Engineer: This site asks a binder to cope with two kinds of surface at once. Its helices carry many acidic side chains and an arginine, while small greasy patches and a proline-containing loop lie close by. A binder has to answer the charges without burying any unpaired, and still find something to press against. The target is an HD/PDEase domain-containing protein from Mycobacteriales, and the binder is a nanobody.
Target sequence: MEYTARIDRAITTAAMAHDGQYRKVSGVPYVSHPIGVALITAQYTGNEDAVIAALFHDILEDVSPDIYSADRMRDEFGEHVTEIVANVSEIKSEGGRTRP
Starting nanobody, our first reference: DVQLVESGGGLVQPGGSLRLSCAASGRTSSILRMGWFRQAPGKEREFVVAITRSGRTYDAVSLEGRFTISRDNAKNTVYLQINSLRPEDTAVYYCASSGSLSERYAYIPDAYRYWGQGTLVTVSS

Co-folded model of the target and the binder:
């Protein structure tokens, strides 16, 4: 899969959206996680939207909507990316954690 | 881009029940969560309940389960069922929507971008 300007913008967006967030145990910047997921995804698909969705897969769960919301994701990266991210977030939420 | 219209408010007796509706229109594909807030005279707006697009719900513990939210995805409408009404439930009830699935921001008014006009519920003997 080629490195495009759209992929470059997606990496920057993910880095800015997750700014100030860290992994609990290691303490490294959180964005390292979705970047790793995106690189793995890129080995199995040439679909740019799927790779970008992998970069964004925690944004709708972990980032304040004032910083980055589904509205902004749709405007900047399209309906398809946004729907993939929303669906993944909803699946994790249903099978995942107890609520506060 | 999103319009929210509440309906169903009115005057009810203590112990009664009421069902509020909120219809969403416009750019509804970005709505990931819809919620209800209320504001009593002289008080700050407080969280009541919310529901995600997939049906996961959040409620305020202090309201003791008397408030139930449901969703009709085909109509882009959420409903608030209020049971065992008390005088302290008297407030303007607001519908709101968010493009976030974060649990941390589910109960925070500033995290909801679009708001309805509100519908008044008065509980009086």
């Amino acid at each position: 899969m080629e490195y495009t300007a759209r992929i470059d913008r997606a990496i920057t967006t993910a880095a800015m959206a997750h700014d100030g967030q860290y992994r609990k145990v290691s303490g490294v910047p959180y964005v390292s996680h979705p970047i790793g997921v995106a690189l793995i995804t890129a080995q199995y698909t040439g679909n740019e939207d799927a790779v970008i969705a992998a970069l964004f897969h925690d944004i709708l769960e972990d980032v304040s909507p004032d910083i980055y919301s589904a509205d902004r994701m749709r405007d900047e990266f399209g309906e398809h990316v946004t729907e993939i991210v929303a669906n993944v977030s909803e699946i994790k939420s249903e099978g995942g954690r107890t609520r506060p | 881009d999103v319009q929210l219209v509440e309906s169903g408010g009115g005057l009810v007796q203590p112990g009664g029940s009421l069902r509020l509706s909120c219809a969403a229109s416009g750019r509804t594909s970005s709505i990931l969560r819809m919620g209800w807030f209320r504001q009593a005279p002289g008080k700050e707006r407080e969280f009541v309940v919310a529901i995600t697009r997939s049906g996961r719900t959040y409620d305020a513990v202090s309201l003791e389960g008397r408030f139930t939210i449901s969703r009709d995805n085909a109509k882009n409408t959420v409903y608030l069922q209020i049971n065992s009404l008390r005088p302290e439930d008297t407030a303007v009830y607001y519908c709101a929507s968010s493009g976030s699935l974060s649990e941390r921001y589910a109960y925070i008014p500033d995290a909801y971008r679009y708001w309805g006009q509100g519908t008044l519920v008065t509980v009086s003997s």

Analyst: Residues are numbered sequentially along each chain as shown. Structures and outcomes alike are computed by a structure prediction model, and no experiment has tested them.

Engineer: Start in CDR3 of the binder. Would it bind better or worse after Asp110Asn?

Analyst: Neither; the prediction is about the same, so the reference stays. Binder Asp110 only comes near target Asp66, and Asn110 does likewise. Removing a charge probably matters little where there is so little contact.

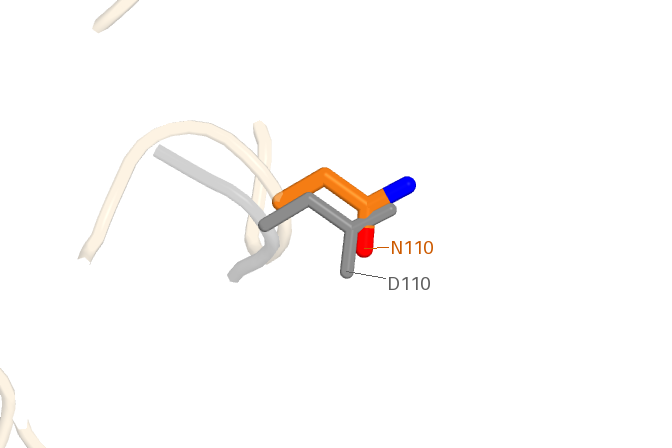
Close-up of Asp110Asn, with the old side chain in gray and the new one in orange; no target residue, which would be blue, is close enough to be drawn. Throughout, dashed lines are the polar contacts of just the one model drawn; the description keeps to bonds found in a majority of the models.

Engineer: Tyr105 is also in CDR3. Is the Tyr105Asn variant a stronger binder than the reference?

Analyst: No, it is predicted to be far weaker, and it is dropped. Tyr105 rests against target Ser64 and Pro65. With Asn105 the model finds no arrangement it trusts, perhaps because a small polar side chain can't replace the aromatic ring beside proline.

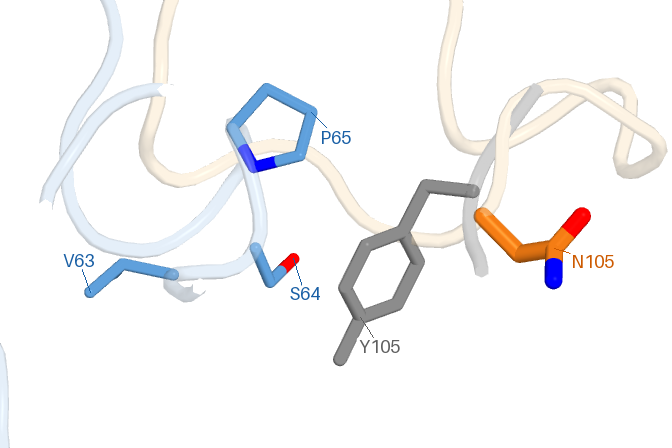
Close-up of Tyr105Asn, laid onto the earlier design's pose, with target Val63, Ser64 and Pro65.

Engineer: Would Tyr105Glu hurt how this binder sticks to the target?

Analyst: Yes, it's predicted to hurt badly, so the reference is unchanged. The same contacts with target Ser64 and Pro65 are at stake, and again no reliable pose emerges. Glu105 likely fails because it too lacks a ring, and it adds a negative charge.

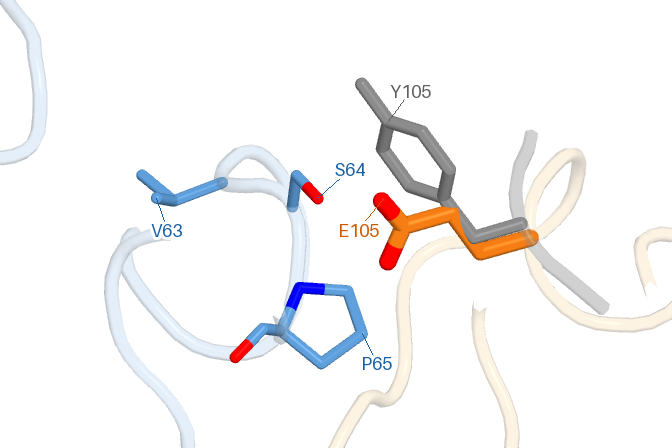
Close-up of Tyr105Glu, laid onto the earlier design's pose, with target Val63, Ser64 and Pro65.

Engineer: Further along CDR3, would the binder bind better or worse after Pro109Ala?

Analyst: Neither; it should be similar, and the reference stands. Neither Pro109 nor Ala109 holds a steady contact with the target, which fits the flat prediction.

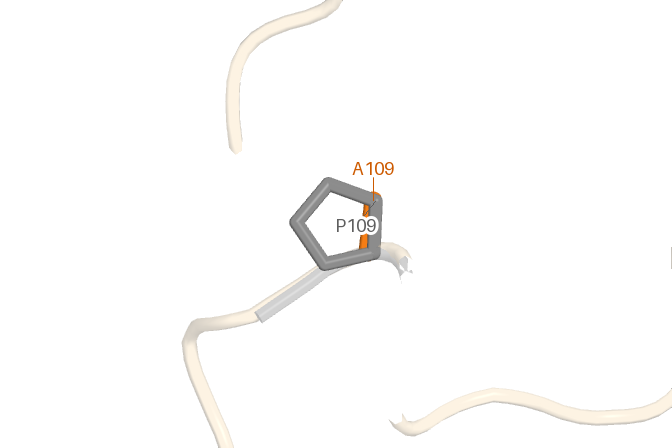
Close-up of Pro109Ala; no target residue is close enough to be drawn.

Engineer: Ser102 is at the heart of CDR3. Is the Ser102Arg variant a stronger binder than the reference?

Analyst: No, much weaker by prediction, so it goes no further. The backbone of Ser102 hydrogen-bonds with the backbone of target Leu60, while its side chain bonds to the backbone of target Glu61 and lies against that residue. The variant gives no dependable pose. Arginine is probably too large for so close a fit, even with acidic residues nearby.

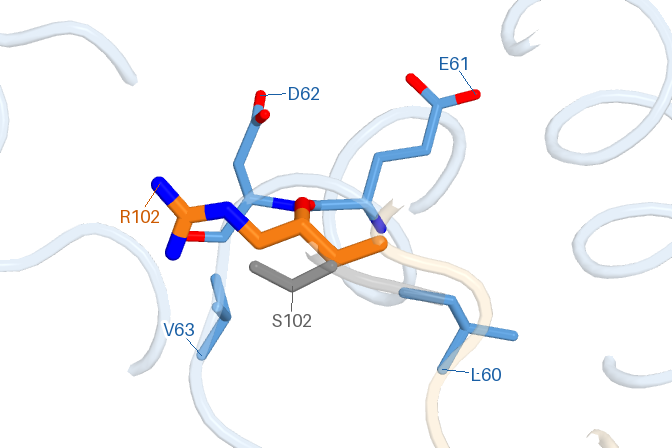
Close-up of Ser102Arg, with target Leu60, Glu61, Asp62 and Val63.

Engineer: Over in CDR1, would Ser29Asp hurt how this binder sticks to the target?

Analyst: Yes, severely, according to the prediction, and the reference is kept. Ser29 hydrogen-bonds to target Arg74. An aspartate might look like a good partner for that arginine, yet the model loses confidence in the whole arrangement. One likely reason is that target Asp75 and Glu79 are close by, so a new negative charge meets repulsion too.

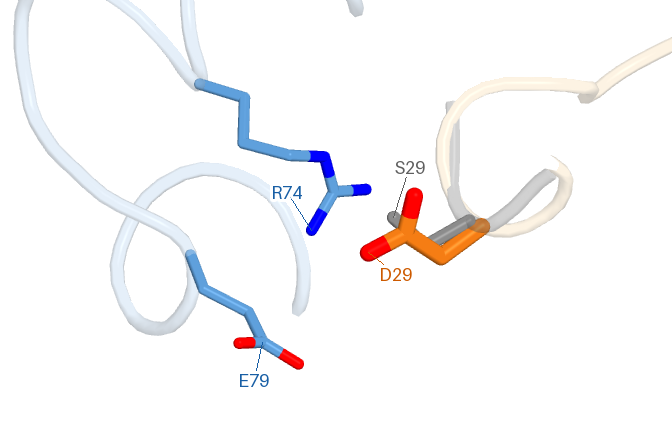
Close-up of Ser29Asp, with target Arg74 and Glu79.

Engineer: Back to CDR3. Would the binder bind better or worse after Tyr107Arg?

Analyst: Better, by prediction, and Arg107 is carried forward in a new reference. Neither the old tyrosine nor the new arginine makes a steady contact with the target, so the contacts don't explain the gain.

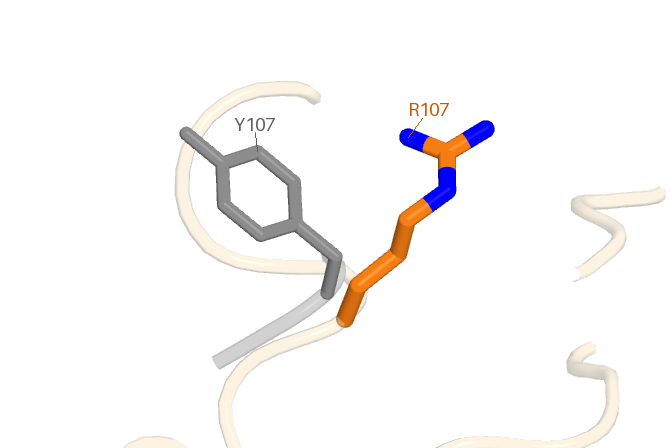
Close-up of Tyr107Arg; no target residue is close enough to be drawn.

Engineer: With Arg107 in place, turn to CDR2. Is the Ser54Gly variant a stronger binder than the reference?

Analyst: No, it is predicted to be equivalent, so Ser54 remains. Ser54 sits against target Glu90. Gly54 instead offers a backbone hydrogen bond to Glu90, and binder Thr52 gains a hydrogen bond there as well, but binder Arg53 loses its salt bridge with the same glutamate. These changes may roughly cancel.

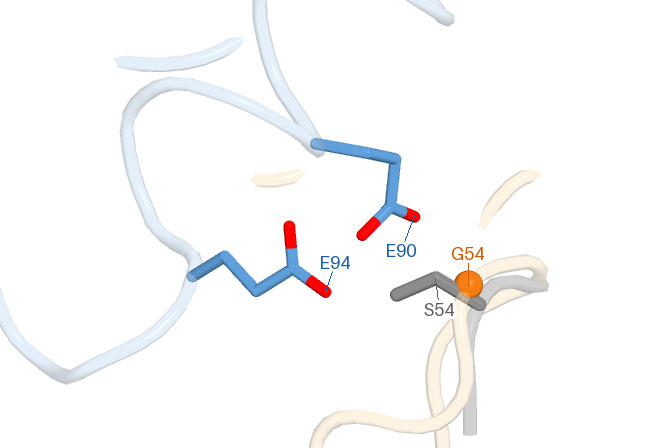
Close-up of Ser54Gly, with target Glu90 and Glu94.

Engineer: The next step pairs two substitutions, Ser29Asp in CDR1 and Ser98Ile in CDR3. Would they hurt how this binder sticks to the target?

Analyst: Yes, the predicted loss is large, and neither is kept. Ser29 bonds to target Arg74, and Ser98 only approaches target Pro65. The pair leaves no pose to rely on. Ser29Asp was just as damaging alone, so it may be enough to account for this; Ser98Ile remains unjudged.

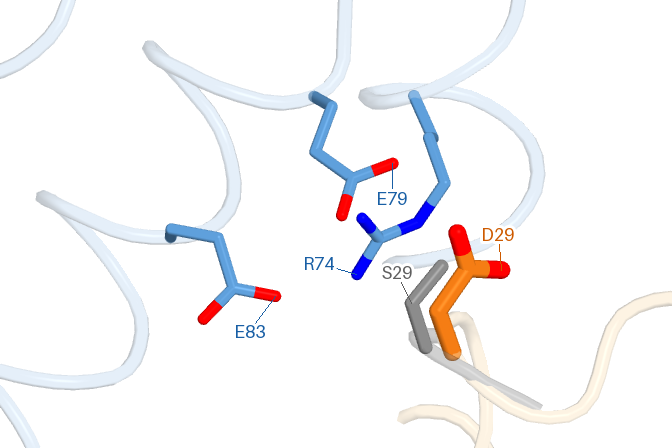
Close-up of Ser29Asp, with target Arg74, Glu79 and Glu83.

Engineer: Another pair: Ser54Pro in CDR2 with Tyr105Leu in CDR3. Would the binder bind better or worse?

Analyst: Far worse, the model predicts, so the reference holds. Ser54 touches target Glu90, and Tyr105 covers target Ser64 and Pro65; neither contact can be placed confidently afterwards. Leu105 is greasy but not aromatic, which may be the trouble, though Ser54Pro could equally be at fault.

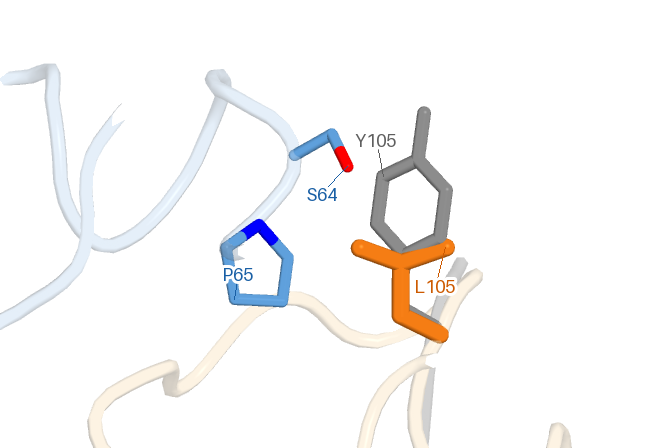
Close-up of Tyr105Leu, laid onto the earlier design's pose, with target Ser64 and Pro65.

Engineer: Now Ser30Leu in CDR1 together with Ser100Tyr in CDR3. Is that variant a stronger binder than the reference?

Analyst: No, far weaker in the prediction, and both are set aside. Ser30 lies against target Ala70 and Asp71 and hydrogen-bonds to Asp71 and Arg74. Ser100 sits on target Pro65. No trustworthy pose survives. Leucine can't make the side-chain hydrogen bonds that serine can, and tyrosine is much bulkier than serine; either could be the cause.

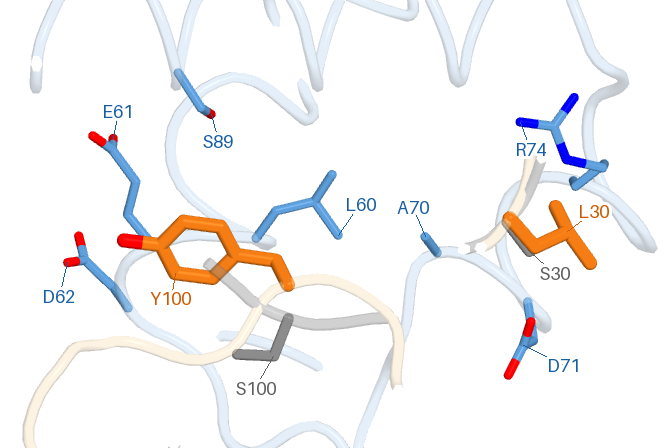
Close-up of Ser100Tyr and Ser30Leu, laid onto the earlier design's pose, with target Leu60, Glu61, Asp62, Ala70, Asp71, Arg74 and Ser89.

Engineer: Would Ser100Thr plus Tyr105Thr, both in CDR3, hurt how this binder sticks to the target?

Analyst: Yes, heavily, by prediction; the reference doesn't move. Both original residues touch target Pro65, and Tyr105 also reaches Ser64. The model can't place the variant with confidence. Losing the aromatic ring at 105 is a plausible cause, but Ser100Thr hasn't been tested separately.

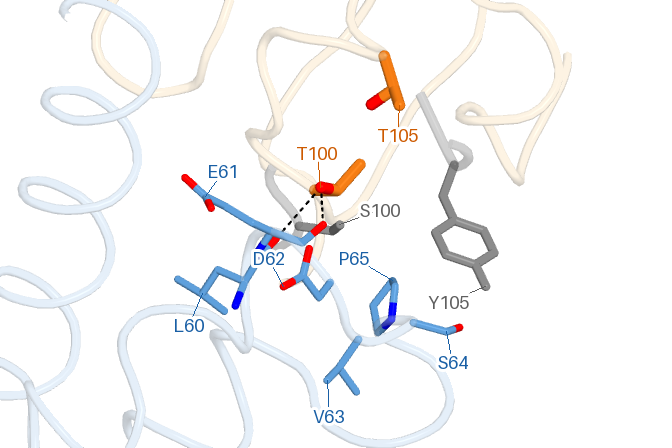
Close-up of Ser100Thr and Tyr105Thr, with target Leu60, Glu61, Asp62, Val63, Ser64 and Pro65.

Engineer: Leu32 is in CDR1. Would the binder bind better or worse after Leu32Lys?

Analyst: Worse, and by a wide margin in the prediction, so Leu32 stays. It nestles among target Leu60, Ala70 and Ala86. With Lys32 the pose is no longer credible. A charged side chain is probably a poor match for that greasy patch, despite the acids elsewhere on the site.

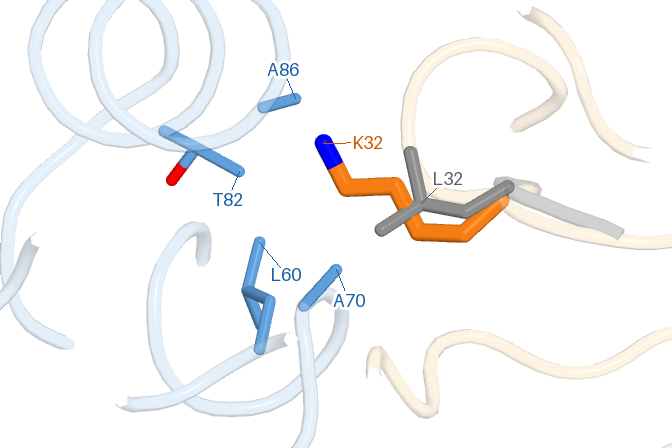
Close-up of Leu32Lys, laid onto the earlier design's pose, with target Leu60, Ala70, Thr82 and Ala86.

Engineer: Ser54Gly returns, this time with Ile31Val in CDR1. Is this variant a stronger binder than the reference?

Analyst: Yes, stronger by prediction, and both substitutions enter the new reference. Gly54 again makes its backbone hydrogen bond to target Glu90, with Thr52 joining in and Arg53 giving up its salt bridge there. Binder Arg27 also gains a backbone hydrogen bond to target Arg74, and Arg56 one to target Ser93. Position 31 has no steady contact before or after. Since Ser54Gly alone was neutral, Val31 may contribute, but it was never tried by itself.

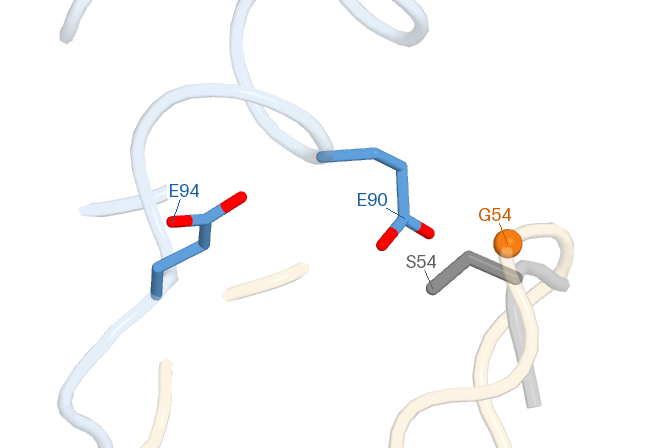
Close-up of Ser54Gly, with target Glu90 and Glu94.

Engineer: On that new reference, would Tyr105Trp hurt how this binder sticks to the target?

Analyst: No, likely no real effect, so the reference keeps Tyr105. Trp105 still covers target Ser64 and Pro65 and extends to Asp62 and Val63. It keeps an aromatic ring, which probably explains why it is tolerated. Elsewhere, binder Asp1 comes close to target Asp75, an unhelpful pairing of like charges.

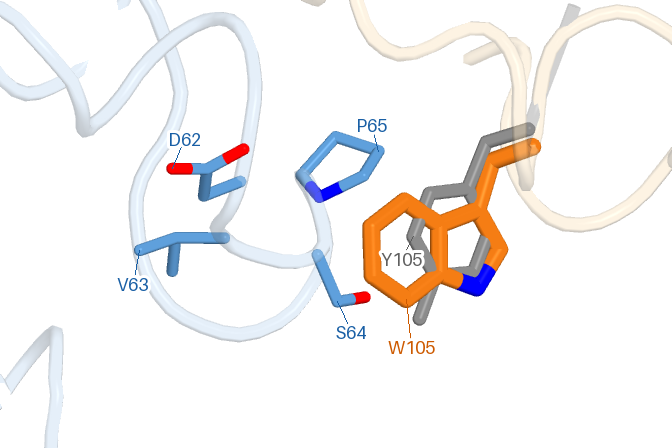
Close-up of Tyr105Trp, with target Asp62, Val63, Ser64 and Pro65.

Engineer: Next, Ser30Asn in CDR1 and Arg53Glu in CDR2 together. Would the binder bind better or worse?

Analyst: Far worse, as predicted, and neither is adopted. Ser30 has its contacts with target Ala70, Asp71 and Arg74. Arg53 forms a salt bridge with target Glu83 and a hydrogen bond to Asn87. No convincing pose remains. Glu53 would put like charge near Glu83, a likely problem, but the share due to Ser30Asn is unknown.

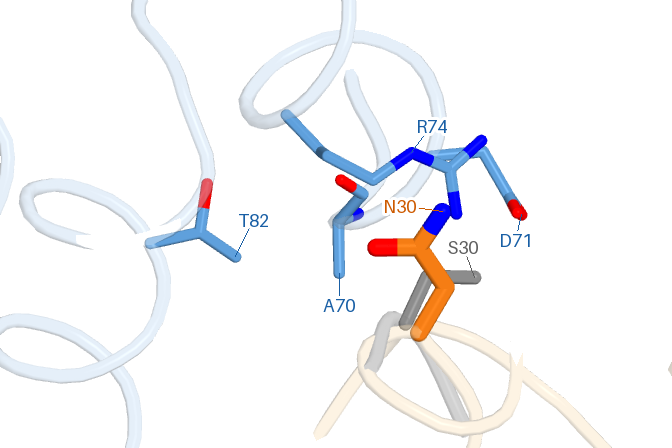
Close-up of Ser30Asn, laid onto the earlier design's pose, with target Ala70, Asp71, Arg74 and Thr82.

Engineer: The last step combines Arg33Met in CDR1, Arg53Lys in CDR2, and Tyr105Trp and Ala111Gly in CDR3. Is this variant a stronger binder than the reference?

Analyst: Yes, it is predicted to be stronger, and all four are accepted. Trp105 keeps the contacts with target Ser64 and Pro65, and the side chain of binder Ser100 gains a hydrogen bond to the backbone of target Leu60. Lys53 merely approaches Glu90, so Arg53's contacts with Glu83 and Asn87 are gone. Position 33 has no steady contact, and position 111 stays at the edge of Pro65. Tyr105Trp alone was neutral, and nothing isolates the other three.

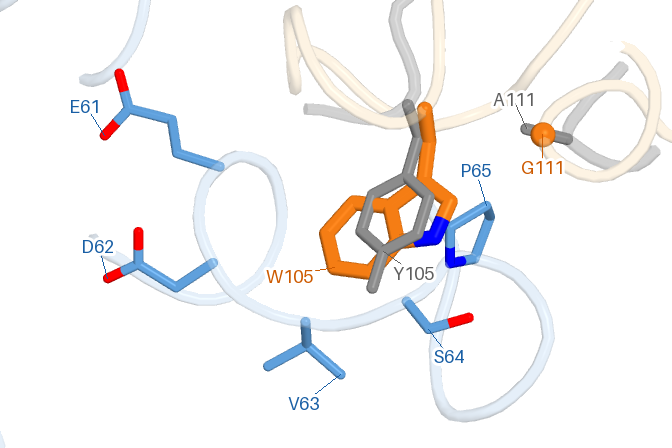
Close-up of Tyr105Trp and Ala111Gly, with target Glu61, Asp62, Val63, Ser64 and Pro65.

Engineer: So which design finishes on top?

Analyst: This last one, carrying Ile31Val, Arg33Met, Arg53Lys, Ser54Gly, Tyr105Trp, Tyr107Arg and Ala111Gly. It is predicted to be far better than the start, though the model is only moderately confident in its interface.
Final sequence: DVQLVESGGGLVQPGGSLRLSCAASGRTSSVLMMGWFRQAPGKEREFVVAITKGGRTYDAVSLEGRFTISRDNAKNTVYLQINSLRPEDTAVYYCASSGSLSERWARIPDGYRYWGQGTLVTVSS

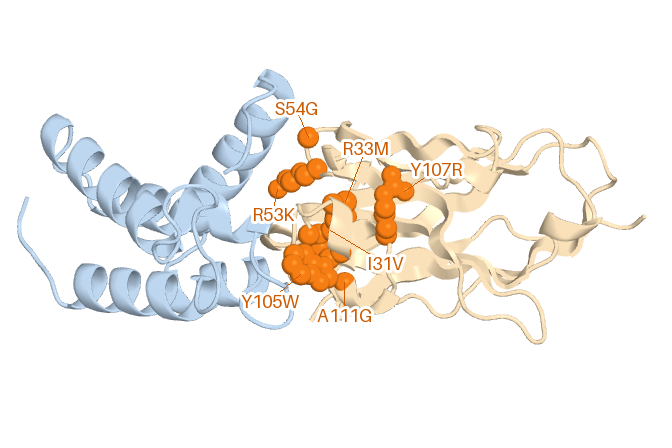
The whole final complex, with the target in pale blue, the binder in pale orange and the side chains that differ from the start as orange spheres.

Engineer: What does this target want from a binder?

Analyst: The predictions favor an aromatic side chain at 105, against target Ser64 and Pro65: tyrosine and tryptophan hold, while asparagine and glutamate fail alone and leucine and threonine fail in pairs. They favor a greasy residue at 32, facing Ala70 and Ala86, and warn against lysine there. Position 102 favors small serine over arginine.

In CDR1, they favor keeping Ser29 uncharged near Arg74 and Glu79, and keeping Ser30 by Asp71 and Arg74, though its replacements failed only in company. Arg27, never altered, pairs with Asp75. The backbones of Gly99 and Leu101 meet those of target Ala70 and Leu60, so that stretch of CDR3 is best left undisturbed.

In CDR2, glycine at 54 suits Glu90. Lysine at 53 is acceptable within the final combination, whereas glutamate there looks risky beside the target's acids, a lesson blurred by its partner. The gain from Arg107 is worth keeping, even though the contacts leave it unexplained.